Side-chain replacements in a minibinder against lumazine synthase

We begin with a helical minibinder of 66 residues, which the calculation cannot place with any confidence on its target, bacterial 6,7-dimethyl-8-ribityllumazine synthase. All the structures and binding outcomes here are computational estimates, and none has been measured.

The target sequence: MTEQVTNSTETAGARIALVTASFNEPVTGLLLEGCRATLLEKGLRQSDLEEYRVPGAWELPLACQKLVNTGRYAAVIALGAVIRGETAHFDFISAECARGLQQVSLDSGVPVAFGVLTTENGEQAMDRADPARKNKGREVALAALAMVALNEEIADVS

The starting binder: GLPPKDRKAADKYLARAREQLEAYRRSGARDEQARDFVLMDLNYLESGFGVKEEVAELRRRLREAS

Predicted complex (target, then binder):
Amino acid sequence: MTEQVTNSTETAGARIALVTASFNEPVTGLLLEGCRATLLEKGLRQSDLEEYRVPGAWELPLACQKLVNTGRYAAVIALGAVIRGETAHFDFISAECARGLQQVSLDSGVPVAFGVLTTENGEQAMDRADPARKNKGREVALAALAMVALNEEIADVS
Amino acid sequence: GLPPKDRKAADKYLARAREQLEAYRRSGARDEQARDFVLMDLNYLESGFGVKEEVAELRRRLREAS
């Protein structure tokens, strides 16, 4: 994905919402850092990025639903981390978050990029989120931009 | 030694851990979330970067603040 390169990805004028869960802030802050840096690198201005906070991953689907329903955003990026052992409800939260985010995107036609880590421990989560390591925030940002570009391409077909 | 890039990253997490430790101290050792965040950074520094002496020092300070 990261090599979608290329000069063919057009980001001018896109407004993107970034919704970050505060639970597991050491991890989700890194996801946001990598995501934001990638969007700016790809040509968005800081003013094109609108940032929102929710308590945890459970709240991401509703927040994203409200944001897509405003009609303001070319894409919404959900950033969160669910680490096994922090709650007895790890499986519930992970599954309902993923299902809800997918449903929001399908119902609205607005890309909702899934930047919610589900890991066995905090060290795995940190490694995936760390911009100097796996930098999953970058990968999620690139996926969002690719879907924005695809939506523009599809609109031109009609 | 760490390679310079890894040293730079490790210093970032050390700085963050120190900041959160000070927040924990200012709370009178009552901000459990701040304590957990410090521990997450310290564990990552140790397991991911092999930083031991600086981590051990911060663990001592965390215990003393409790």

Each mutant is made from the best design so far, the template, and compared with it. Replacements are always in the binder.

The first mutant combines R16N in helix 1 with F49D in helix 2. Without a reliable pose, neither old residue has contacts we can assign. The result is a predicted loss. The mutant has no trustworthy pose either, so the structure offers no explanation.

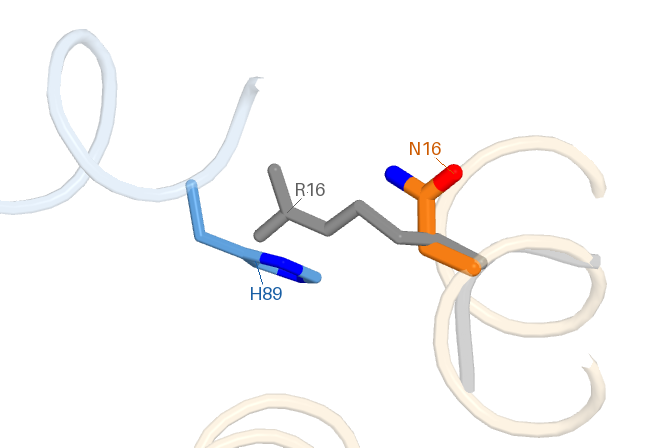
R16N near target H89, with the old binder laid onto the new pose, the old side chain gray, the new one orange and the target residue blue. The close-ups each come from a single predicted structure, whose polar contacts are dashed; the text counts only contacts that most of the models share.

Next, F49Y adds a hydroxyl to that same unplaced phenylalanine. Predicted affinity rises sharply, and this becomes the template. Y49 hydrogen-bonds to target D130 and rests against target R133. The likely reason is that tyrosine serves both loop residues, offering a donor to the carboxylate and a ring to the arginine.

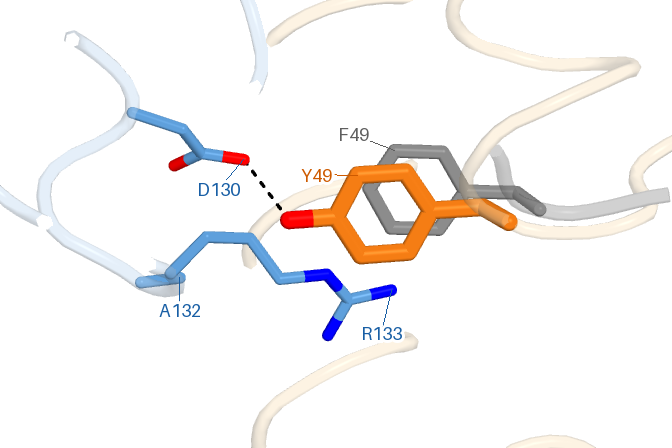
F49Y beside target D130, A132 and R133.

Q20Y replaces a helix 1 glutamine that has no lasting contact with the target. The modelled interface improves, and we keep the replacement. Y20 lies against target P26, while binder Y49 gains a hydrogen bond to target R133. Aromatic rings pair well with proline, which may account for the gain.

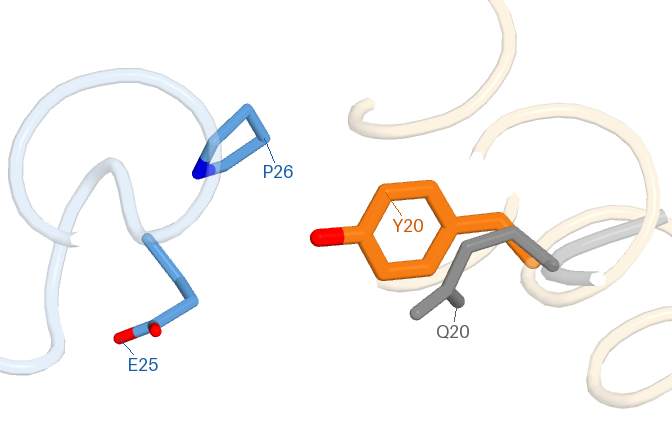
Q20Y with target E25 and P26.

With Y49W, we replace the tyrosine that now hydrogen-bonds to target D130 and R133. There is a large predicted loss. Tryptophan only grazes target D130, and target R133 loses its salt bridge to binder D6 and its hydrogen bond to the backbone of binder G48. Binder L2 picks up contacts with target R133 and K134, but these apparently cannot make up for the polar network.

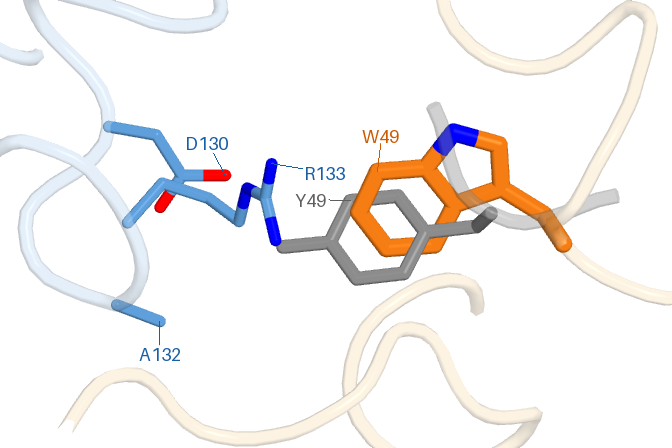
Y49W with target D130, A132 and R133.

R16E reverses the charge of an arginine that leans on target P26 and hydrogen-bonds to its backbone. This is strongly disfavored by the calculation. The binder can no longer be placed reliably. Glutamate cannot donate that hydrogen bond, and acidic residues on this target helix may repel it.

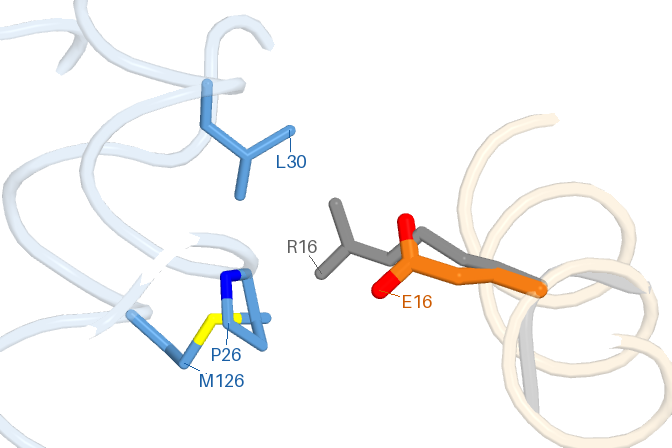
R16E, with the mutant laid onto the earlier design's pose, near target P26, L30 and M126.

R16M exchanges the same arginine, at target P26, for an uncharged chain. Predicted affinity falls. Methionine still touches the proline, and binder F37 gains contact with target N24, but the backbone hydrogen bond is gone. Packing alone seems a poor substitute for a long, positively charged donor.

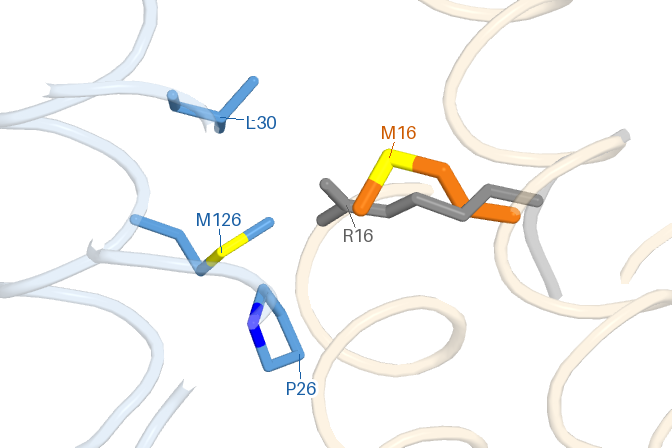
R16M with target P26, L30 and M126.

In helix 2, D41Y replaces an aspartate that only brushes target P26 and M126. It is predicted to stabilize the complex and joins the template. Y41 packs against both residues, and a ring plausibly suits this nonpolar patch better than a charge. Binder R16 and Y20 also leave target P26, the arginine forming a salt bridge with target E33 and the tyrosine a hydrogen bond with target E25.

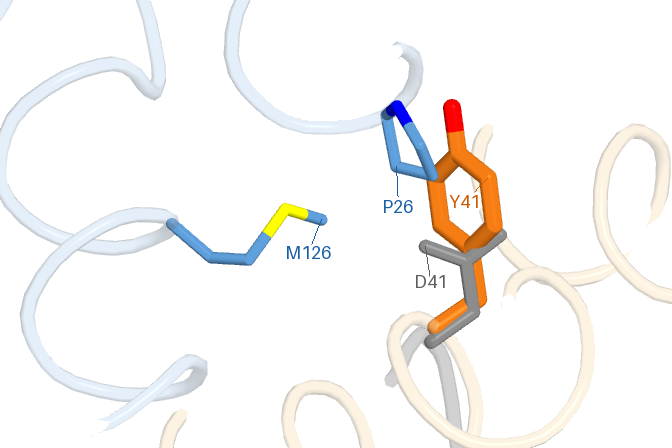
D41Y beside target P26 and M126.

Now we pair F37N with E53D. The phenylalanine, in helix 2, lies on target E25 and P26, while the glutamate, in helix 3, makes no persistent contact. We get a predicted gain, and both are carried forward. N37 touches just the proline, and D53 remains unengaged. A small polar residue may sit more comfortably near target E25, but we cannot credit either replacement separately.

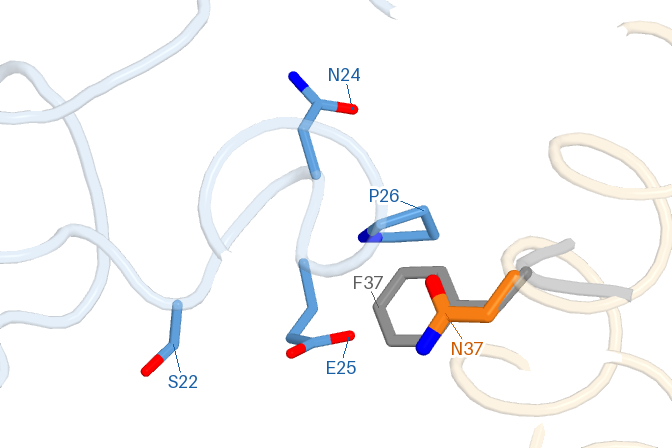
F37N with target S22, N24, E25 and P26.

M40S and Y44M come together in helix 2. Binder M40 contacts target P26 and M126, and binder Y44 lies across target M126, D127 and D130, hydrogen-bonding to the last. The modelled interface deteriorates badly. S40 retains both partners, but M44 reaches only target M126. Losing the tyrosine's reach and hydroxyl is a plausible cause, although the smaller serine may contribute.

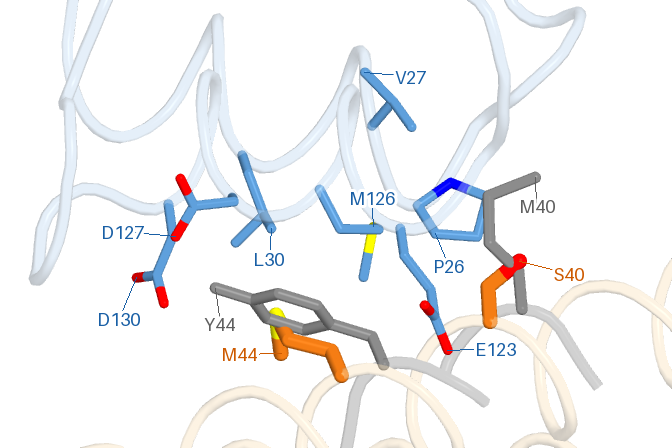
Y44M and M40S among target residues including P26, M126, D127 and D130.

Y49Q puts an amide in place of the ring that engages target D130 and R133. Predicted affinity falls steeply. Glutamine finds no stable partner, and binder D6 and G48 again lose their bonds to target R133. Being able to donate a hydrogen bond is apparently not enough here.

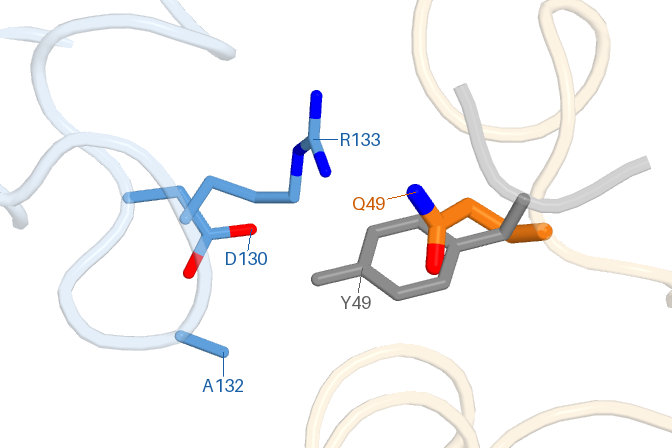
Y49Q near target D130, A132 and R133.

N37I replaces the asparagine resting on target P26. The calculation disfavors it. Isoleucine touches the same proline, so the contacts do not explain the difference, though it fits a preference for a small polar side chain.

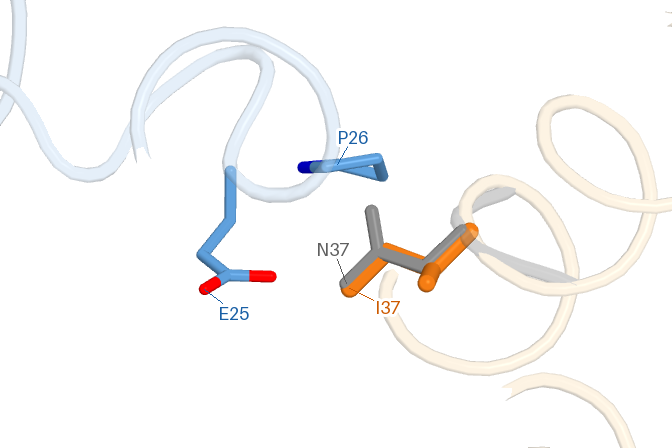
N37I with target E25 and P26.

M40W enlarges the methionine that sits against target P26 and M126. It is predicted to destabilize the complex severely. Tryptophan keeps those partners, reaches target V27 and hydrogen-bonds to target N24, but the whole binder shifts. Binder K12 trades target E33 for D130, binder Y13 loses target L30 and gains M126, and binder N43 leaves target E123. The ring is probably too bulky for the template's arrangement.

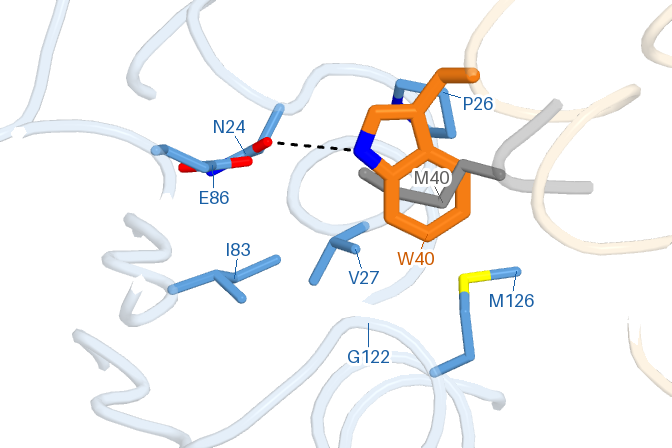
M40W among target residues including N24, P26, V27 and M126.

Y49D places a carboxylate where tyrosine bonds to target D130 and R133. The predicted loss is large. Aspartate holds no steady contact, and the links from binder D6 and G48 to target R133 disappear. It is probably too short, and target D130 may repel it.

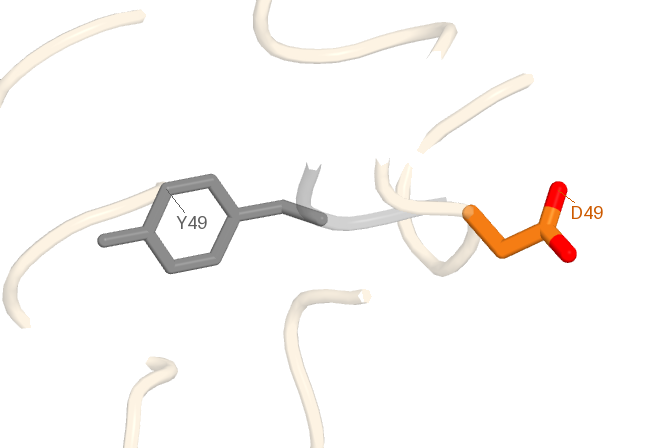
Y49D, with the old binder laid onto the new pose and no target residue close enough to draw.

Next door, G48S gives a side chain to the glycine whose backbone hydrogen-bonds to target R133. Predicted affinity is essentially unchanged, so the template keeps glycine. Serine preserves the backbone bond and adds its own to the same arginine. There seems to be room for it, but the extra bond brings no clear advantage.

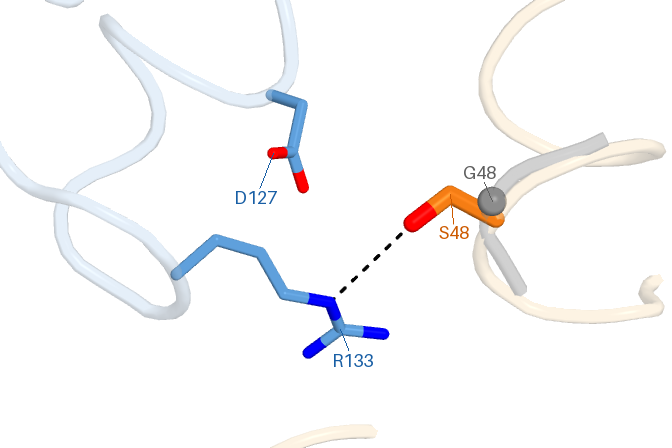
G48S beside target D127 and R133.

Y20H changes the ring that hydrogen-bonds to target E25. The modelled interface holds about level, and tyrosine stays. Histidine bonds to the same glutamate, suggesting that either polar ring can do this job.

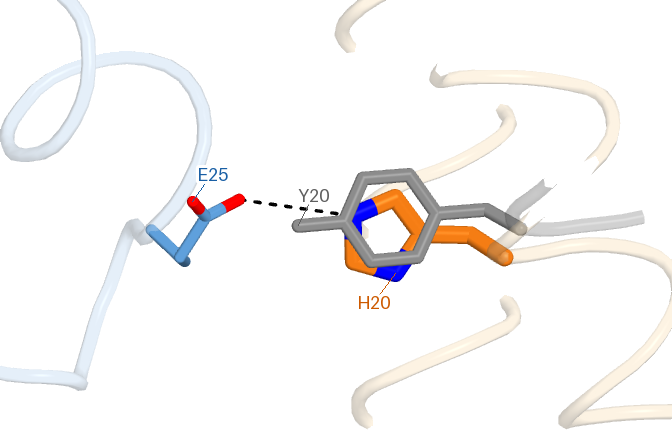
Y20H with target E25.

Another mutant joins A9H with M40F. The helix 1 alanine scarcely reaches target A132, and the methionine lies on target P26 and M126. The pair is heavily disfavored by the calculation. H9 now meets target A132, while F40 contacts target N24, P26, V27, I83 and G122 but loses M126. As with tryptophan, a rigid ring may fit poorly at binder position 40, though the histidine could share the blame.

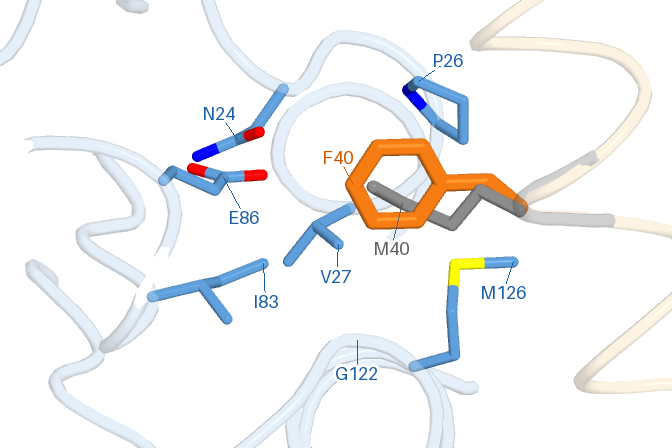
M40F among target residues including N24, P26, V27, I83, G122 and M126.

R30K swaps a loop arginine that has no regular target partner. The calculation sees little difference, and the template stands. Lysine makes no lasting contact either, and keeping the charge at an unengaged position presumably changes little.

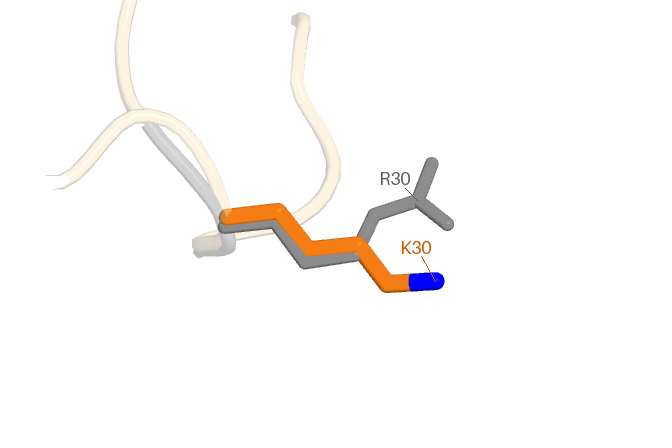
R30K, with no target residue near enough to draw.

N37I returns alongside G48W, replacing the asparagine on target P26 and the glycine bonded to target R133. The modelled interface deteriorates greatly. I37 still touches the proline, and W48 spreads over target E123, D127 and R133, but the arginine loses both that backbone bond and its salt bridge to binder D6. Since N37I alone costs less, the tryptophan probably adds harm by crowding the arginine.

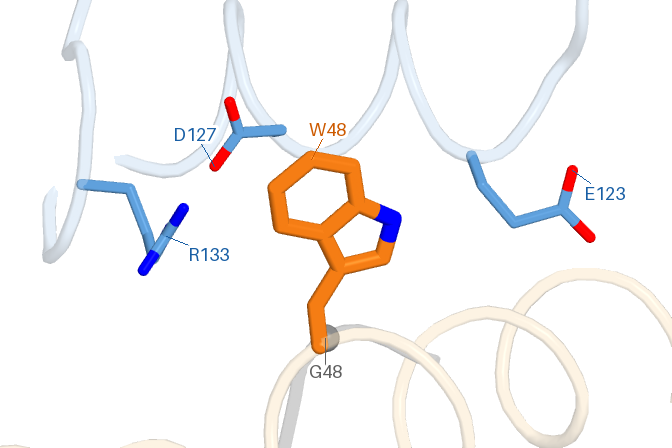
G48W with target E123, D127 and R133.

The best design of the series carries Q20Y, F37N, D41Y, F49Y and E53D. It shows a large predicted gain over the start and has a confidently modelled interface.

Its sequence: GLPPKDRKAADKYLARAREYLEAYRRSGARDEQARDNVLMYLNYLESGYGVKDEVAELRRRLREAS

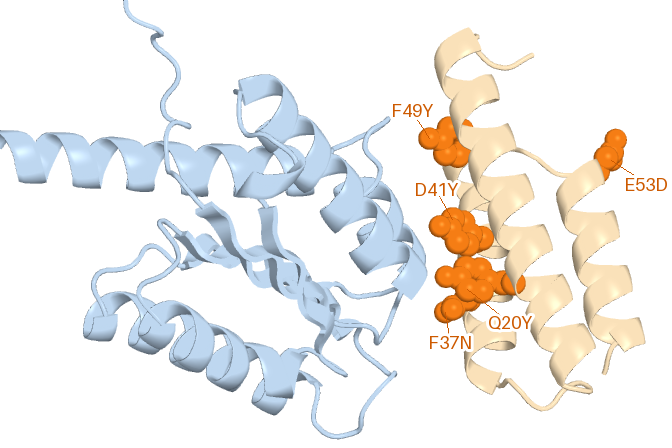
The whole final complex, with the target pale blue, the binder pale orange and the side chains that differ from the start as orange spheres.

So what does this target want? At the target loop bearing D130 and R133, the predictions favor tyrosine at binder position 49, far ahead of phenylalanine, tryptophan, glutamine or aspartate. Around it, binder Y13 and Y44 also hydrogen-bond to target D130, while binder D6 and the backbone of a small residue at 48, glycine or serine, hold target R133.

Over target P26 and M126, the predictions favor a binder with a flexible methionine at 40, tyrosine at 41, and asparagine rather than isoleucine at 37. Toward target E33 and E25, they favor arginine at binder position 16 and a hydrogen-bonding ring, tyrosine or histidine, at 20. They argue against acidic side chains at binder positions 16 and 49, and against bulky rings at 40 and 48, where new local contacts come at the expense of existing ones.